# Fitting a nanobody to a SnoaL-like protein

The site considered here, on a SnoaL-like domain-containing protein from Saccharibacillus, mixes arginines and acidic residues with nonpolar side chains across helix, strand and loop. A binder must cover the nonpolar surface while compensating any charged groups that it deprives of water. All structures and binding changes below are computed rather than measured, and express how a structural model rates each mutant's interface.

Target sequence: MEKHDHIPAAERKKNMTESRFETAEELAQRQLDCYNAHDLEGFLDVYAEDAKLYVLPGGTLIAEGREQMRERYRTRFELDKVQAKLVNRMVLGSRVIDHEHVTRAGSDAVTQAAAIYDTHSGRITAAWFVSE

Starting nanobody: EVQLQASGGGLVQPGGSLRLSCAASGIIFSEFSMSWYRQAPGKQREVVATIRDDGITLYQDSVEGRFTISRDMAKNTVYLQMNSLKPEDTAVYFCNAQSFRSPGLFYWGQGTQVTVSS

Predicted structure:
């Protein structure tokens, strides 16, 4: 009974495939954790390479792809030292809506924001932002 | 229409000084953070200094004490005074305007070359 290389194909496939895709909630949480850690490359890794970011209500596209996102978030992470406190989260299948309180170093001011994340195949593919 | 125009670059010897200027139109400084970025050949662009919409100034560690960011609200111009320049400061320098509260408002200026060489 010592055939160490005879793992059933279904068990091997199950083990490998079950660990491959994060859920929308897991992705939203991982990008928030990276945001608060100021981990720019970890933050970008949560997003699809061609992810699109928009602002509401007008729906203006503000970044397309990781390179444009890197440019937008560099000052936020490296100098502003932003923090986002999650106030409420709604999970809608492959979509998440987060209500956050955002602060910056050297200021007591709080900015309220909401973010809507669409996910596909283990990545955030689009996001929409609202702020007060 | 928003325009940011950076100028004041040049060639200097190590230990020298330069002052960069970024003239802005189409924005109100009290609503924007103004930053200086730099990009050396083969490297990613990095932020070196910010004067925030609330007036607070922040610096990358490697330039703190040598560089000073300031603004003239009447002239709608941001400055970067660069003292004690080192060869490592050689880069194209860019000014940037962004709103913390309105993320769709994000603008780049044209670059100006700074070269620190013997």
């Amino acid at each position: 009974m010592e055939k160490h290389d005879h793992i059933p194909a279904a068990e091997r496939k199950k083990n490998m495939t079950e660990s491959r895709f994060e859920t929308a909630e897991e992705l939203a949480q991982r990008q928030l954790d990276c945001y608060n850690a100021h981990d720019l490359e970890g933050f970008l890794d949560v997003y699809a390479e061609d992810a699109k970011l928009y602002v509401l209500p007008g729906g203006t596209l503000i970044a397309e792809g990781r390179e444009q996102m890197r440019e937008r978030y560099r000052t936020r992470f490296e100098l502003d030292k932003v923090q986002a406190k999650l106030v409420n989260r709604m999970v809608l299948g492959s979509r998440v809506i987060d209500h956050e309180h955002v602060t910056r170093a050297g200021s007591d001011a709080v900015t309220q924001a909401a973010a809507i994340y669409d996910t596909h195949s283990g990545r955030i593919t689009a996001a929409w932002f609202v702020s007060e | 229409e928003v325009q940011l125009q950076a100028s004041g670059g040049g060639l200097v010897q190590p230990g020298g000084s330069l002052r960069l200027s970024c003239a802005a139109s189409g924005i109100i400084f009290s609503e924007f953070s103004m930053s200086w970025y730099r990009q050396a050949p083969g490297k990613q662009r990095e932020v070196v200094a910010t004067i925030r919409d609330d007036g607070i100034t922040l610096y990358q560690d490697s330039v703190e004490g040598r560089f000073t960011i300031s603004r003239d609200m009447a002239k709608n111009t941001v400055y970067l005074q660069m003292n004690s320049l080192k060869p490592e400061d050689t880069a194209v320098y860019f000014c940037n305007a962004q709103s913390f509260r309105s993320p769709g408002l994000f603008y780049w200026g044209q670059g100006t070359q700074v070269t620190v060489s013997s």

Numbering runs sequentially along each chain and follows no antibody scheme. Target residues are always identified as such, and all others belong to the nanobody. Each mutant is compared with its parent, the best design up to that point.

## 1. R52->E/F106->W

In CDR2, R52 forms a salt bridge with target D80, hydrogen-bonds to the backbone of target A105 and lies against the like-charged target R104. F106, in CDR3, rests on target R72. The mutant is computed to be strongly unfavorable and is discarded. No reliable pose emerges, so the cause is uncertain, although placing a carboxylate near target D80 could be costly.

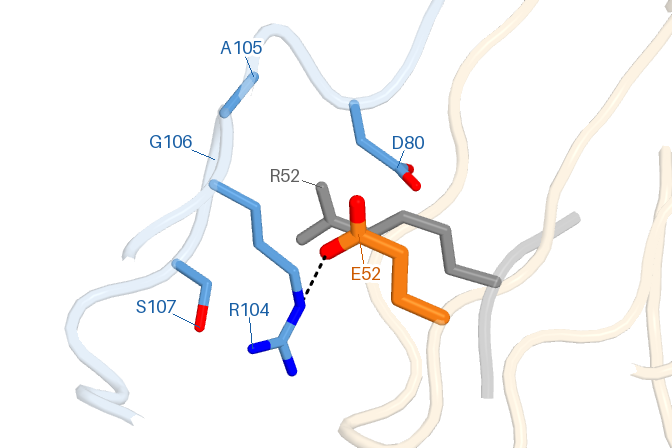
R52->E is shown near target D80, R104 and A105, with the old side chain gray, the new one orange and target residues blue. Here and below, any dashes link polar atoms that lie close in one sampled model; the discussion ignores those that don't recur across predictions.

## 2. D53->A/F100->Y

D53 in CDR2 pairs with target R104. F100 in CDR3 lies against target R76, V102 and R104, and makes a backbone hydrogen bond to the first of these. Computed binding is essentially unchanged, and the parent stays. A53 has no stable contact and Y100 only grazes target R104, so the salt bridge appears dispensable, at least in this combination.

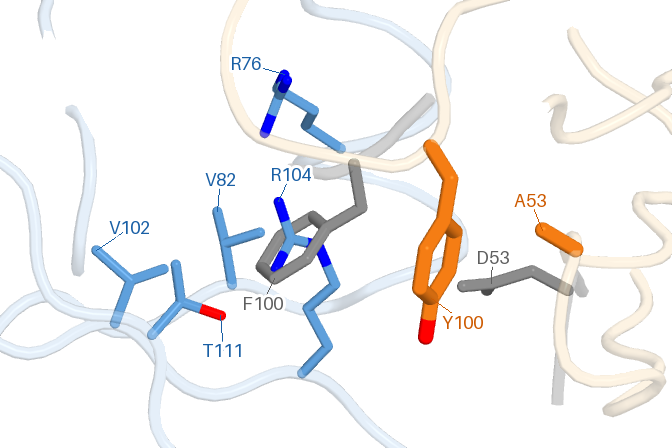
F100->Y and D53->A are shown with target R76, V102 and R104.

## 3. I56->Q/F100->L

I56 in CDR2 covers target G106, while F100 sits among target R76, V102 and R104. Replacing both is computed to be unfavorable, and neither mutation is kept. The pose is too uncertain to assign contacts. A polar amide may suit position 56 poorly, or leucine may fail to stand in for a flat ring.

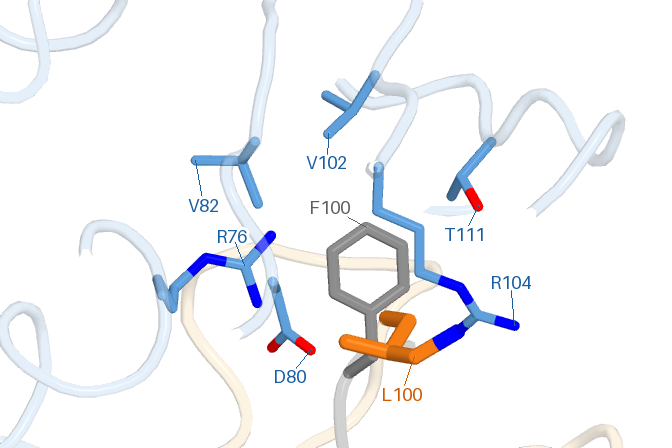
F100->L is shown among target R76, V82, V102 and R104.

## 4. R101->V/G104->A

Within CDR3, R101 hydrogen-bonds to target T111 and, through its backbone, to target S131. G104 lightly brushes target V55, I62 and R72. This pair is computed to be favorable and becomes the parent. V101 retains only the backbone bond, and A104 still skims target V55 and I62. The contacts do not explain the gain, though less positive charge near an arginine-rich site, or a stiffer loop, might contribute.

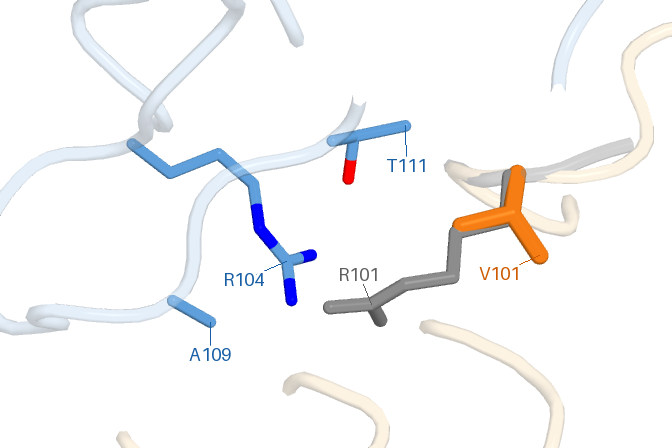
R101->V is shown beside target R104, A109 and T111.

## 5. R52->N/L105->G

R52 engages target D80, R104 and A105, whereas L105 in CDR3 has no consistent partner. The computed effect is strongly unfavorable, so the parent is retained. N52 settles on target L79 in a shifted pose, and framework residues Y37, Q44 and R45 lose their hydrogen bonds to target R74 and T75. R52 may help orient the nanobody, but the added glycine could also disturb CDR3.

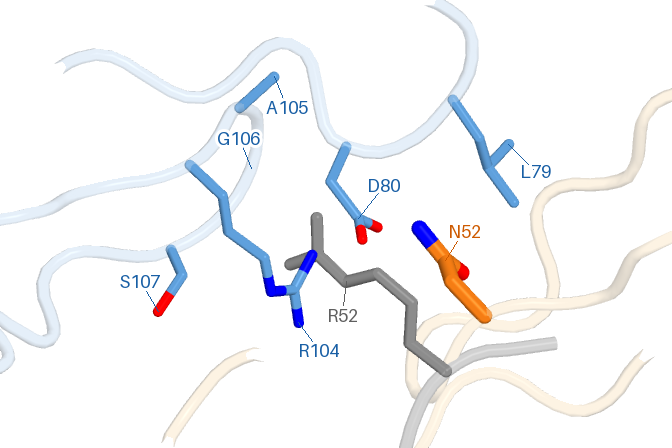
R52->N is shown with target L79, D80, R104 and A105.

## 6. I56->V/P103->G

I56 touches target G106, and P103 in CDR3 rests on target V55 with a backbone hydrogen bond to target R72. Trimming both is computed to be highly unfavorable, and the mutant is dropped. V56 scarcely reaches target G106, while G103 has only a glancing contact with target I62. Exchanging proline for glycine probably loosens the loop, although the smaller residue at 56 may share the cost.

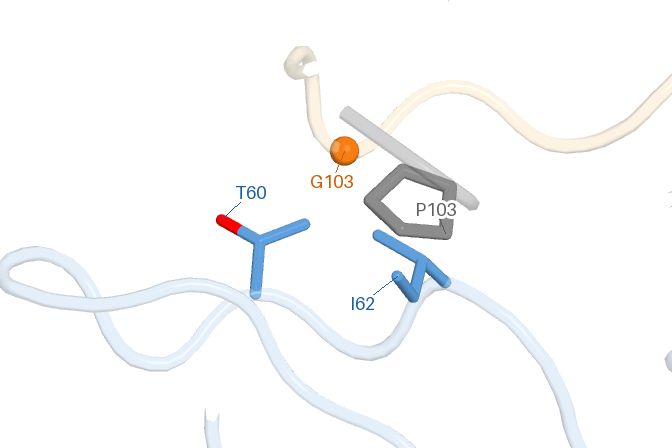
P103->G is shown near target T60 and I62, with the old binder superimposed on the new pose.

## 7. Q98->Y/P103->Y

Q98 in CDR3 only skims target R72 and T75, while P103 meets target V55 and R72. The two tyrosines are computed to be favorable and are carried forward. Y98 lies along target T75, L79 and D80, hydrogen-bonding to the aspartate, and Y103 nestles among target I62, Y73, R76 and F129. Broader coverage by the rings plausibly outweighs the loss of framework contacts with target R74, though their separate contributions are unresolved.

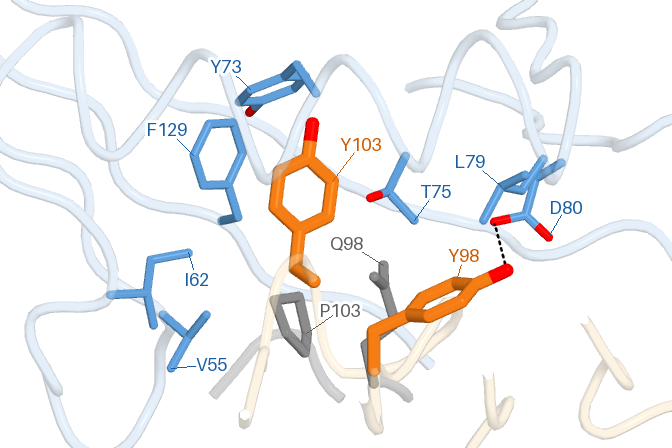
P103->Y and Q98->Y are shown with target I62, Y73, T75, L79, D80 and F129.

## 8. I56->V/F100->V

I56 still covers target G106, and F100 now contacts target R76, D80, V82, V102 and R104. With valine at both positions, the change is computed to be strongly unfavorable, and the parent stands. V56 loses steady contact. V100 keeps the backbone bond to target R76 but no longer reaches target V82 or V102, suggesting that it is too short for this nonpolar patch.

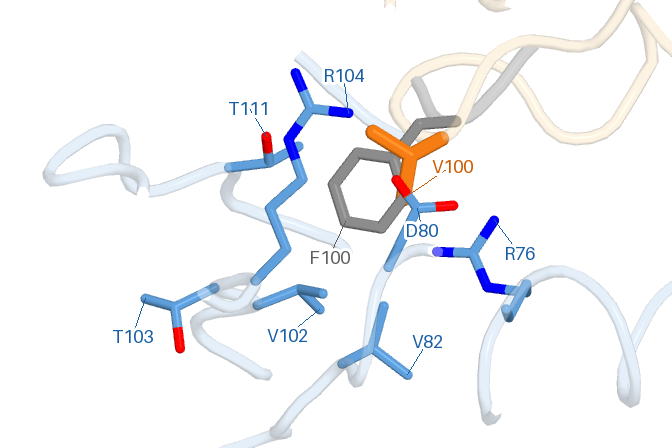
F100->V is shown among target R76, D80, V82, V102 and R104.

## 9. Y98->T/Y103->F

Y98 spans target T75, L79 and D80, and Y103 adjoins target I62, Y73, R76 and F129. This mutant is computed to be unfavorable and is set aside. F103 preserves the ring's contacts and adds target R72, whereas T98 reaches only target T75. Target D80 loses both its hydrogen bond from Y98 and its salt bridge with R52, making position 98 the likelier source of the penalty.

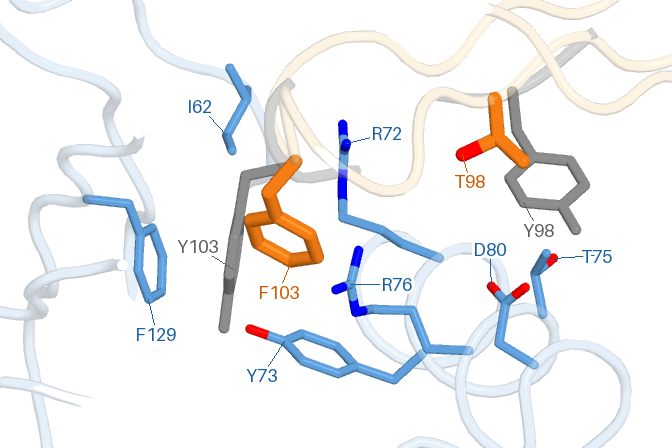
Y103->F and Y98->T are shown with target I62, Y73, T75, D80 and F129.

## 10. Y103->V/A104->D

Y103 sits against target I62, Y73, R76 and F129, and the backbone of A104 bonds to target R72. The computed effect is roughly neutral, leaving the parent in place. V103 gives up the ring's packing but takes over the backbone bond, while D104 touches target V55. A ring at 103 therefore seems optional, unless the aspartate is offsetting its loss.

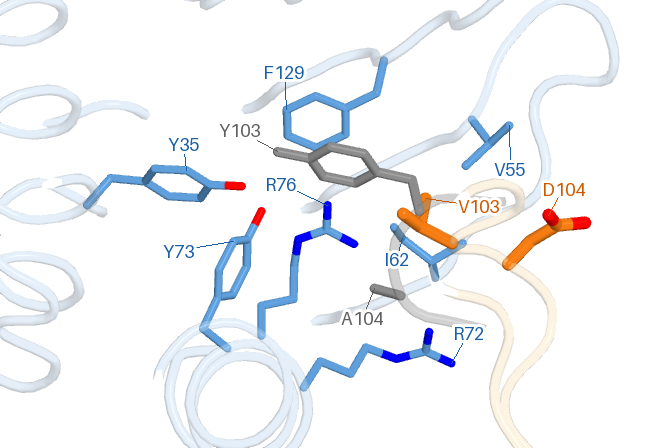
Y103->V and A104->D are shown with target V55, I62, R72, Y73 and F129.

## 11. T50->W/F106->Y

T50 in CDR2 just reaches target L79, and F106 lies over target E71, R72 and T75. Together the mutations are computed to be favorable, and this mutant becomes the parent. W50 spreads across target R74, T75, E78 and L79, hydrogen-bonding to the threonine. Y106 stays on target R72 and hydrogen-bonds to target E71. Rings bearing a polar group appear to suit this mixed helical face, even though R52 loses its salt bridge with target D80.

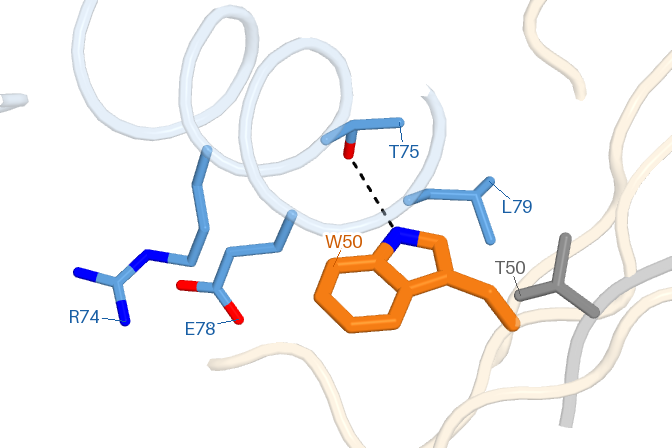
T50->W is shown beside target R74, T75, E78 and L79.

## 12. I56->D/Y98->K

In this parent I56 grazes target L79, while Y98 rests on target T75 and hydrogen-bonds to target R76 and D80. Introducing the charges is computed to be strongly unfavorable, and neither is retained. D56 finds no stable partner, K98 hardly meets target T75, and both Y37 and W50 lose their hydrogen bonds to that threonine. Lysine forms no salt bridge with target D80, which suggests that opposite charge alone cannot replace the tyrosine's fit.

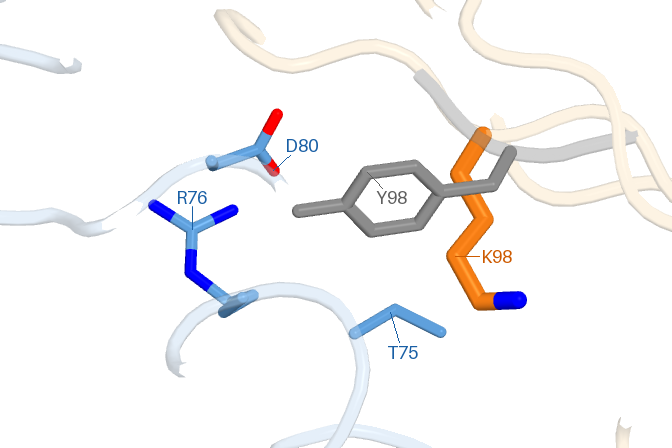
Y98->K is shown with target T75, R76 and D80.

## 13. F100->L/Y106->L

F100 contacts target R76, D80, V82 and R104, and Y106 engages target E71 and R72. The parent is kept, as the leucines are computed to be highly unfavorable. L100 touches only target R104, and L106 remains on target R72 without the hydrogen bond to target E71, which also loses its salt bridge with R45. Both positions shed contacts, so either could be responsible.

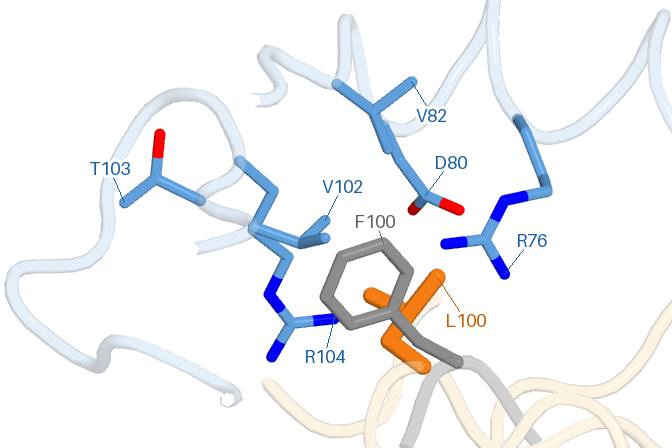
F100->L is shown with target R76, D80, V82 and R104.

## 14. L58->R/F100->G

L58 in CDR2 lies against target E78 and L79, and F100 occupies its site between target R76, D80, V82 and R104. The computed outcome is strongly unfavorable, and the mutant is rejected. R58 keeps target L79 and bonds to the backbone of target E78, but approaches the positive target K81. G100 makes only faint contact with target R104. The missing ring probably matters, with charge repulsion a possible further cost.

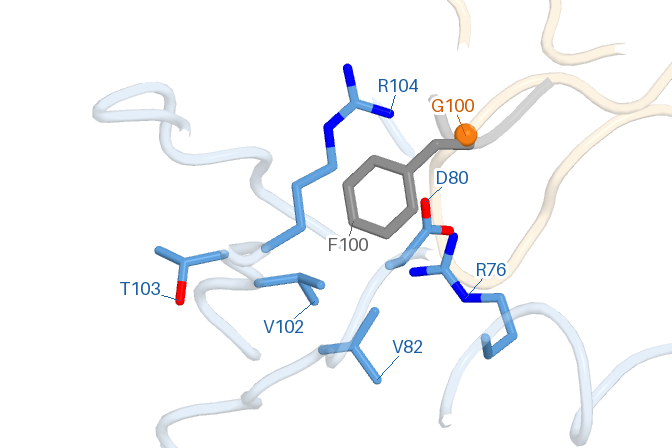
F100->G is shown among target R76, D80, V82 and R104.

## 15. Y103->W/Y106->E

Y103 contacts target I62, R72, Y73, R76 and F129, while Y106 bonds to target E71 and leans on target R72. These mutations are computed to make little difference, so the parent remains. W103 preserves most of the packing, and E106 forms a salt bridge with target R72, which may compensate for the lost hydrogen bonds to target E71 and Y73.

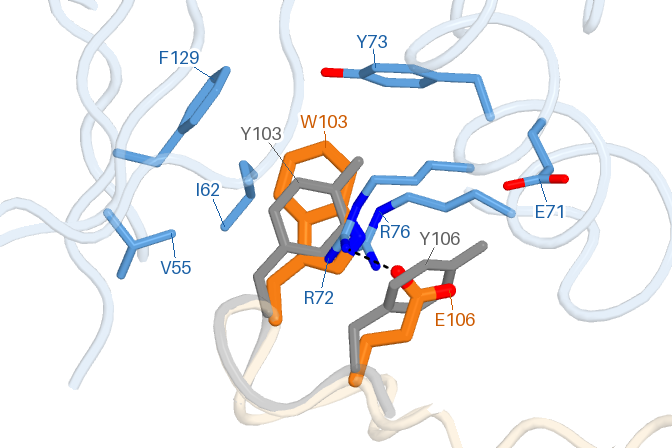
Y103->W and Y106->E are shown with target I62, E71, R72, Y73 and F129.

## What the predictions favor

The best design is mutant 11, which carries T50->W/Q98->Y/R101->V/P103->Y/G104->A/F106->Y relative to the start. Its interface is confidently predicted and is computed to be far more favorable than the original.

Final nanobody: EVQLQASGGGLVQPGGSLRLSCAASGIIFSEFSMSWYRQAPGKQREVVAWIRDDGITLYQDSVEGRFTISRDMAKNTVYLQMNSLKPEDTAVYFCNAYSFVSYALYYWGQGTQVTVSS

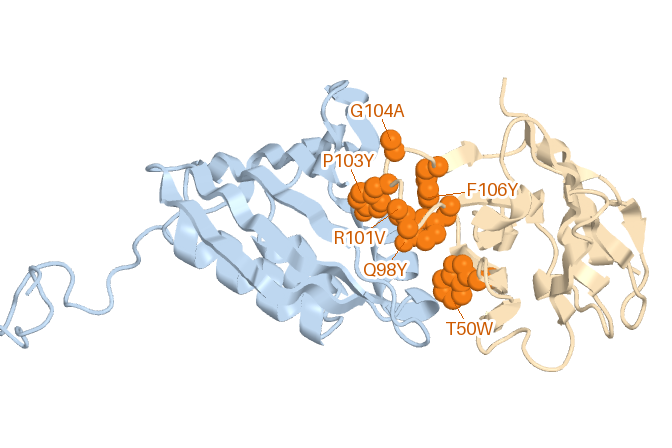
The final complex is shown with the target pale blue, the nanobody pale orange and the mutated side chains as orange spheres.

The predictions favor aromatic side chains that both cover the target's helical face and hydrogen-bond to it: W50 at target T75, Y98 at target R76 and D80, and Y106 at target E71. Framework residues Y37, R45 and W108 support this face, L58 covers target E78 and L79, and R52 reaches the backbone of target L79 and A105. Position 100 appears to need a ring near target R76, V82 and R104, since tyrosine is the only replacement tolerated there. Position 103 is more permissive, accepting tyrosine, tryptophan or valine in the combinations tried, and 106 can take a glutamate that pairs with target R72. V101 and A104 are favored together despite their modest contacts.

Because the mutations come in pairs, each positional preference is an inference. With that caution, the predictions argue against leucine, valine or glycine at 100, threonine or lysine at 98, and new glycines in CDR3. They also favor keeping R52 and I56, since every mutant that replaces either is computed to bind less well.